Reshaping a nanobody against acireductone dioxygenase

An arginine on a beta strand, with acidic and aromatic side chains nearby, marks the site where this nanobody meets bacterial acireductone dioxygenase, an enzyme of methionine salvage. The structures and binding effects described here, however plausible, are computed rather than measured.

Target sequence: MITAYQHAIDKLVAEKGYQSWDVISLRADNPQKEALRAKFLNEHTHGEDEVRFFVEGAGLFCLHIGDQVYQVLCEKNDLISVPAGTPHWFDMGSEPNFTAIRIFDNPEGWVAQFTGDAIADAYPRLL

Starting nanobody, numbered sequentially along its chain: EVQLVESGGGLVQPGGSLRLSCAASGFDFDLSALSWVRQAPGKGLEWIGRIFPGGTAPYNPSLKSLVTISRDNSKNTLYLQMNSLRAEDTATYYCATDDGIDYSTETTYWGQGTTVTVSS

Co-folded model of the target and the binder:
């Protein structure tokens, strides 16, 4: 429920001054889970930093930096910031289970731009 | 079940004002960012703006002077105030909740829309 996450939201707002935030939550009973997984597995970039704080569950961020891919499993209390312009994708697994606070430090400029690169297909998927 | 139901559309004269409403249910409205988009006849979708749970609302720069988005969390209702309407603002207006990929048209759930016609 939303009240379980209020402490984390208040901390981010009060201590870091973030005002553009929301909460995204996906569970295995979401009827769109396969479509959403396929969408997030496409490599993309943003014009602004992508910041997410995990409050429950887990998800795998894959960052394509130079010729290397770094796989970062995010779990409860993990904060990840993907710098603007960094090609990346997100794997929620076939049975998604996570809740994260999304933080937008420039709420006017956040837009995903898909690279068209199939590189994500070459890397292991969550189960 | 997520539902988004727009209302308040109709015929308005050029220079007029109109407030659209979007009644939302089936999700945690208080924690969700919501968007307004529109589609003029024969055109593609055009993003109007988004409002975050804390009240911050980025807008499409070309529409920023004409629109204001607000929300009433106690009523689970999203609003779009439009002023100084022009014939080119004739469109079907939709509210939407998005999945966080981008702010334009990458949404999970859409309403059925409400039609605004700006004509003498």

What happens when the nanobody takes two swaps, glycine 54 to tryptophan and glycine 100 to valine? Gly54 in CDR2 grazes target Trp21, while the backbone of Gly100 in CDR3 hydrogen-bonds to that arginine, target Arg102. The pair is predicted to weaken binding. The mutant cannot be placed reliably, and added bulk at either position could be responsible.

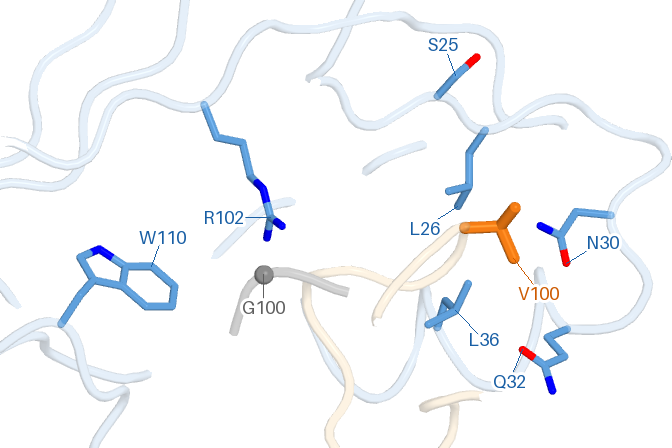
Glycine 100 to valine, overlaid on the earlier pose near target Leu36 and Arg102, with the old residue gray, the new orange and the target blue. Only one of the repeated predictions is pictured each time, with dashes for its possible hydrogen bonds; the text counts only contacts that most of the models share.

Does threonine 108 to valine matter? This CDR3 threonine only brushes target Leu36. The swap is predicted to be harmless, and the start remains the incumbent, the best design so far. The pose shifts and binder Ile101 meets target Ile24, but the valine finds no lasting partner.

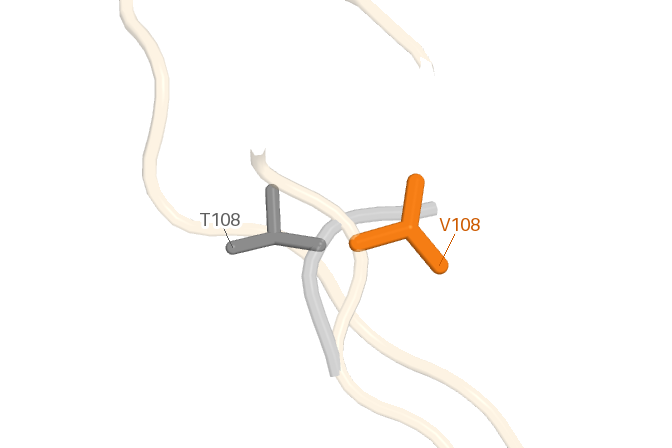
Threonine 108 to valine, with the old binder overlaid on the new pose and no target residue close enough to draw.

How does proline 53 to isoleucine fare? The CDR2 proline rests against target Trp21 and Asp22. This mutant comes out behind in the prediction, with no dependable pose. Proline's rigid ring may hold the loop in shape against the target strand.

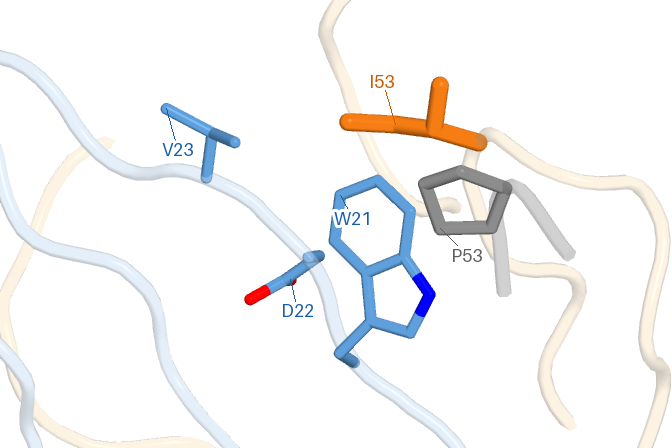
Proline 53 to isoleucine beside target Trp21, Asp22 and Val23.

What about alanine 33 to lysine, where CDR1 touches target Asp22? The swap is predicted to impair binding. Its pose is uncertain, but a long side chain may lack room here, however attractive the opposite charges look.

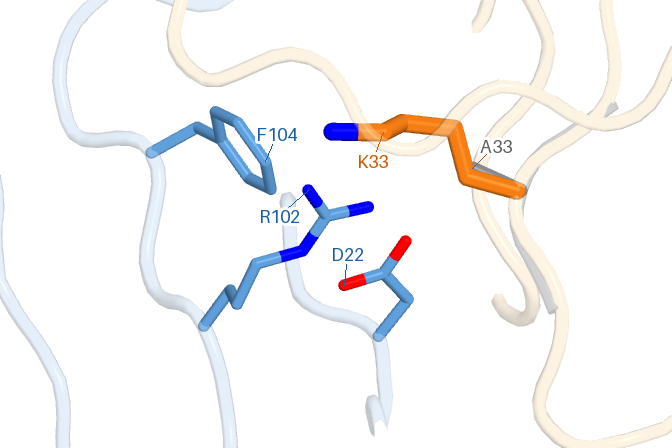
Alanine 33 to lysine, overlaid on the earlier pose near target Asp22 and Arg102.

What follows from leucine 31 to serine? This CDR1 leucine lies against target Ile2 and Val23 and shares a backbone hydrogen bond with the latter. Serine is predicted to diminish binding and yields no trustworthy pose. A short polar side chain probably suits this greasy patch poorly.

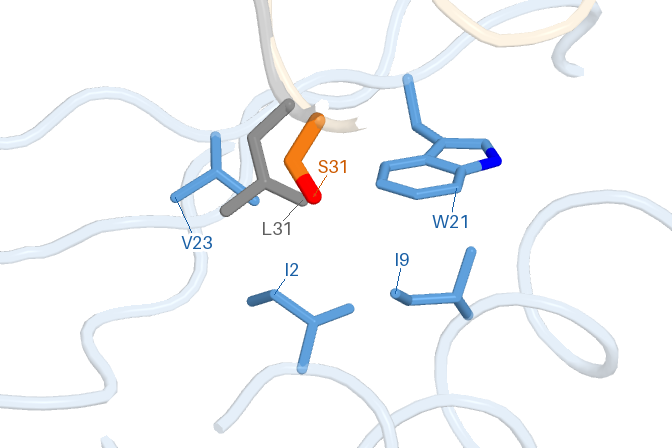
Leucine 31 to serine near target Ile2 and Val23.

And leucine 31 to alanine, on the same patch? Predicted binding is essentially unchanged, so the incumbent stays. Alanine loses target Ile2 but keeps both the packing and the backbone bond with Val23, suggesting that a little nonpolar surface is enough.

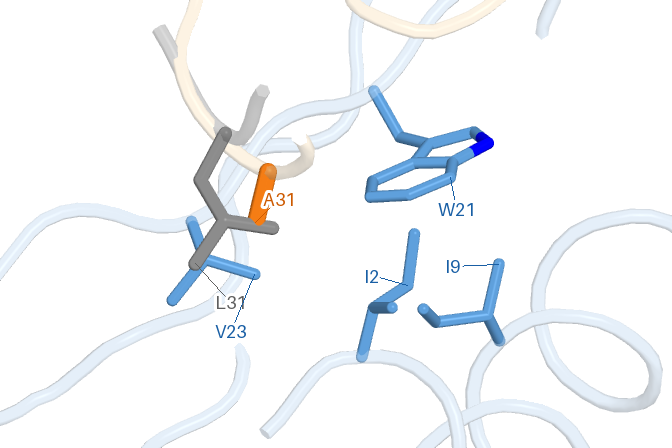
Leucine 31 to alanine near target Ile2 and Val23.

What does phenylalanine 52 to isoleucine do? The CDR2 ring nestles among target Ser20, Trp21, Phe104 and Pro107. The swap is predicted to be harmful. No clear pose emerges, and a smaller, branched side chain may be unable to span that surface.

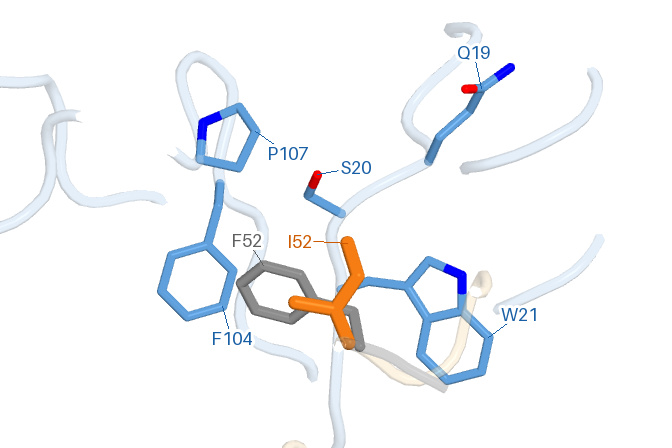
Phenylalanine 52 to isoleucine, overlaid on the earlier pose near target Trp21, Phe104 and Pro107.

How do aspartate 28 to methionine and proline 53 to asparagine work together? Asp28 in CDR1 has no stable target contact, while Pro53 leans on target Trp21 and Asp22. Together they are predicted to impair binding, leaving the pose unresolved. Losing proline is the likelier cause, though the effects are not separated.

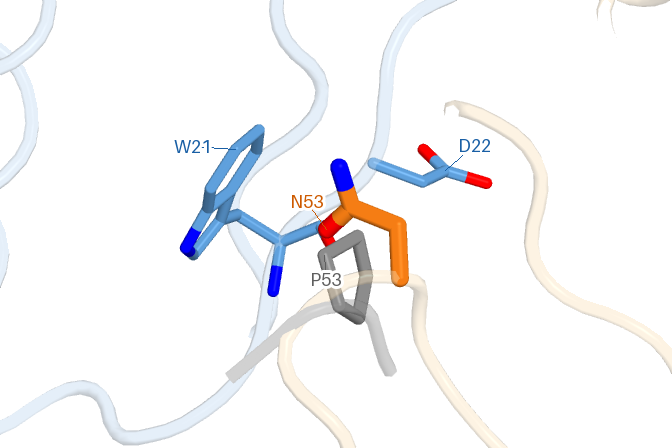
Proline 53 to asparagine beside target Trp21 and Asp22.

What if proline 53 to tyrosine accompanies isoleucine 101 to tryptophan? The proline meets target Trp21 and Asp22, and the CDR3 isoleucine touches target Phe40. The prediction puts this mutant behind, without a reliable placement. Either large ring might crowd the interface, or the missing proline alone might explain it.

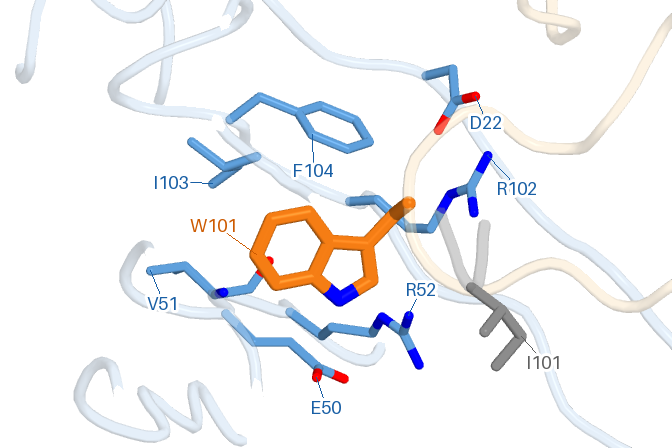
Isoleucine 101 to tryptophan, overlaid on the earlier pose near target Glu50, Arg52 and Arg102.

How does glycine 54 to phenylalanine do alone, where the glycine skims target Trp21? It is predicted to weaken binding, and its contacts are uncertain. As with tryptophan, a bulky residue may disturb a turn that glycine accommodates easily.

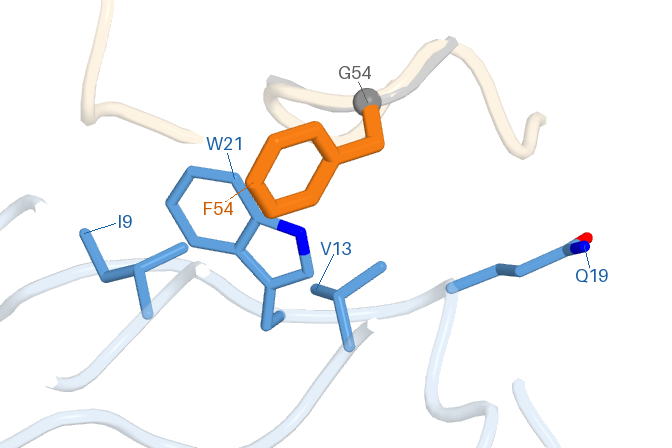
Glycine 54 to phenylalanine, overlaid on the earlier pose near target Gln19 and Trp21.

What comes of alanine 33 to glycine, which removes the methyl group beside target Asp22? The swap is predicted to boost binding greatly, and this mutant becomes the incumbent. The Gly33 backbone hydrogen-bonds to Asp22, which also gains a salt bridge with binder Arg50. Binder Trp47 and Tyr103 reach target Pro107 and His46, respectively. Removing the side chain apparently lets the aspartate approach, which also fits the lysine result.

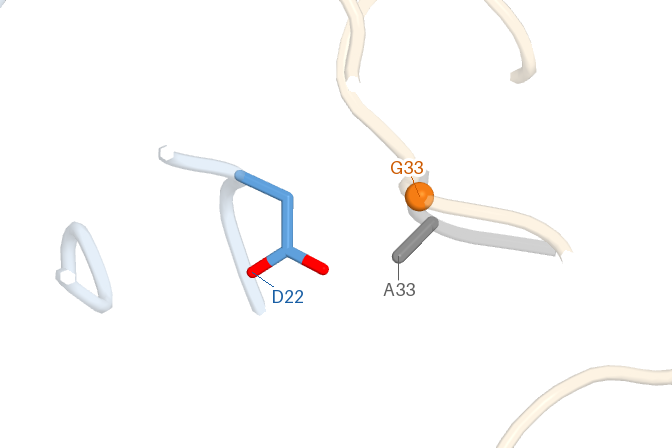
Alanine 33 to glycine beside target Asp22.

On that background, what is the effect of serine 32 to lysine with threonine 108 to serine? The CDR1 serine lightly touches target Asp22, as the threonine does target Leu36. The pair is predicted to improve binding and is carried forward. Lys32 merely brushes target Asp22, Val23 and Ile24, and Ser108 grazes target Gln32. Binder Thr56 and Asp99 gain hydrogen bonds to target Ser20 and Asn30, respectively. Binder Tyr103 trades target His46 for Val111, and binder Ile101 leaves target Phe40. The benefit seems indirect and cannot be assigned to either swap.

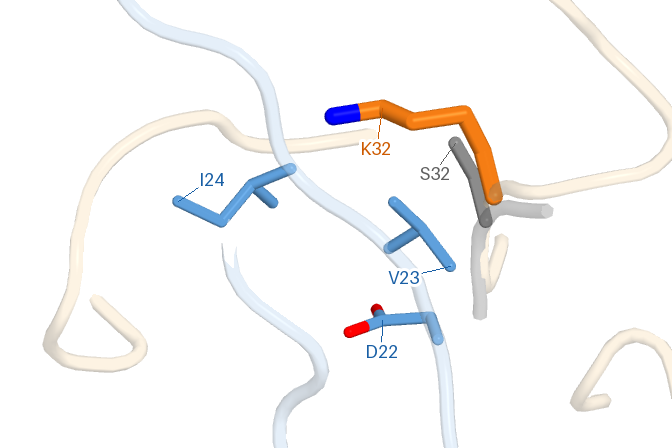
Serine 32 to lysine beside target Asp22, Val23 and Ile24.

Where do aspartate 102 to tyrosine and serine 104 to threonine lead? Both original CDR3 residues touch target Phe40, and the aspartate hydrogen-bonds to target His44 and His46, near the like-charged Glu50. The mutant is predicted to diminish binding. Yet the tyrosine packs widely in this pocket, hydrogen-bonding to target Glu50, His88 and, through its backbone, Arg102, while the threonine bonds to target Lys39. Losing the His44 and His46 bonds may outweigh these gains, but the contacts do not settle it.

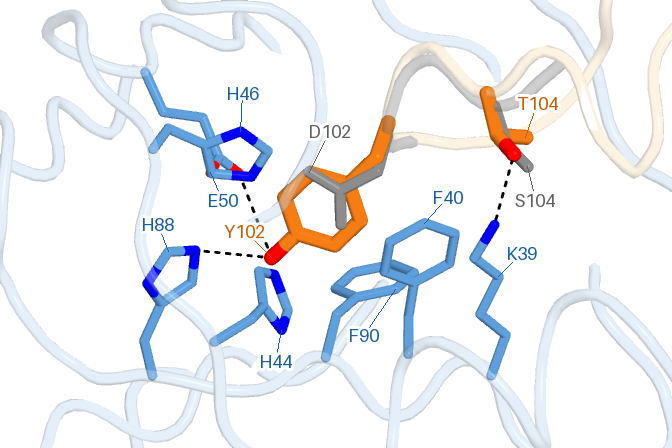
Aspartate 102 to tyrosine and serine 104 to threonine among target Lys39, Phe40, His44, His46 and Glu50.

What of aspartate 28 to valine with leucine 31 to arginine? The aspartate now grazes target Met1, and the leucine contacts target Tyr5 and Val23. The prediction is about level, so neither swap is kept. Valine has no lasting contact. Arginine preserves the leucine's packing and backbone bond, touches target Ile2 and hydrogen-bonds to target Gln6. Its hydrocarbon stem probably stands in for leucine.

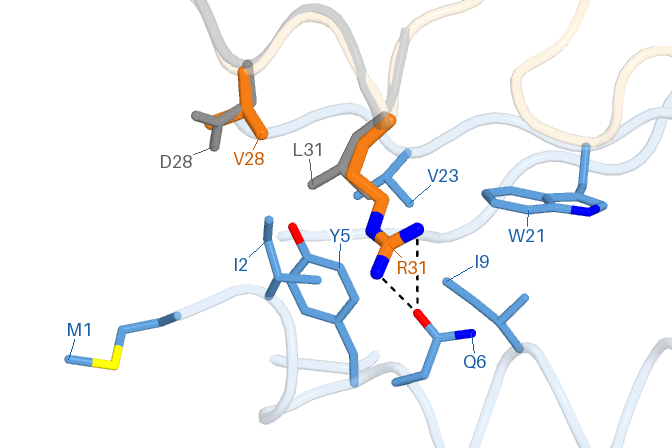
Leucine 31 to arginine and aspartate 28 to valine near target Met1, Tyr5, Gln6 and Val23.

How does the interface respond to glycine 100 to alanine, where the backbone bonds to target Arg102? The added methyl is predicted to be harmful. Alanine keeps that bond and touches target Phe40, and its loop neighbors gain contacts with target Ile24, His46 and His88. However, binder Trp47, Phe52 and Thr56 lose their respective contacts with target Pro107, Trp21 and Ser20. Extra bulk here may tilt the nanobody.

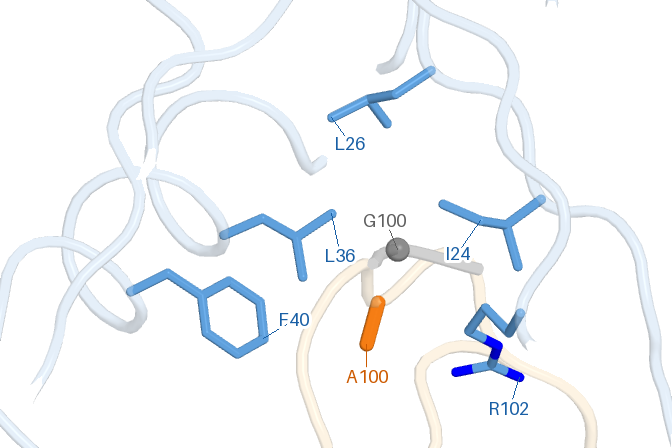
Glycine 100 to alanine near target Phe40 and Arg102.

Does threonine 105 to leucine matter, at a CDR3 position with no persistent target contact? It is predicted to strengthen binding and joins the incumbent. Leucine has no steady partner either, but binder Ile101 regains target Phe40 and binder Asp102 forms a salt bridge with target Arg52. The swap may act through the loop's shape.

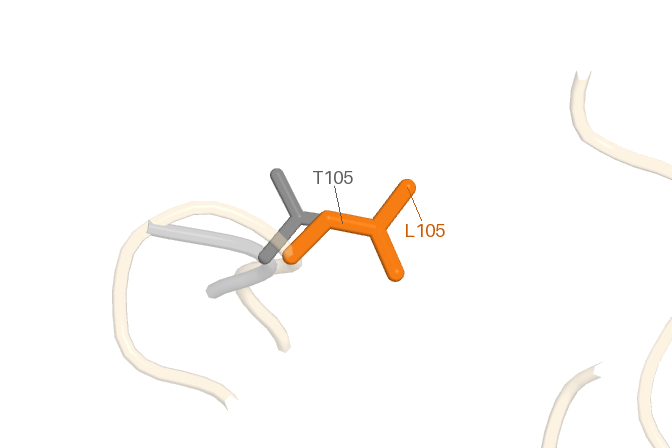
Threonine 105 to leucine, with no target residue close enough to draw.

The best design overall combines alanine 33 to glycine, serine 32 to lysine, threonine 108 to serine and threonine 105 to leucine. It comes out far ahead of the start in the prediction, with a confidently modelled interface.

Final sequence: EVQLVESGGGLVQPGGSLRLSCAASGFDFDLKGLSWVRQAPGKGLEWIGRIFPGGTAPYNPSLKSLVTISRDNSKNTLYLQMNSLRAEDTATYYCATDDGIDYSLETSYWGQGTTVTVSS

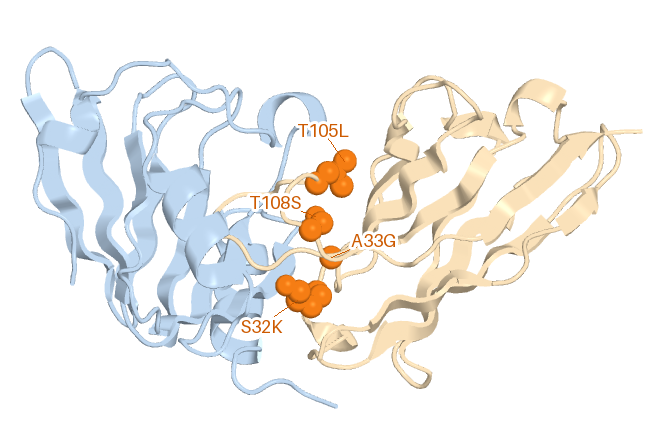
The final complex, with the target pale blue, the binder pale orange and side chains that differ from the start as orange spheres.

Along the target strand from Trp21 to Val23, the predictions favor a close backbone approach. Binder Gly33 leaves room for target Asp22 to pair with binder Arg50, while position 31 accepts leucine, alanine or arginine, each offering nonpolar surface to target Val23. CDR2 does best with aromatic Phe52, rigid Pro53 and small Gly54, and binder Trp47 and Pro58 cover target Pro107 and Trp110.

In CDR3, the favored design meets target Arg102 with acidic Asp98 and the Gly100 backbone. It sets hydrophobic Ile101 among target phenylalanines, acidic Asp102 beside target His44, His46 and Arg52, and aromatic Tyr103 against target Trp110, with binder Leu105 seemingly helping indirectly. The predictions argue against added bulk at binder positions 33, 54 and 100, serine at 31, replacing Phe52 or Pro53, and judging a swap only by the contacts it adds.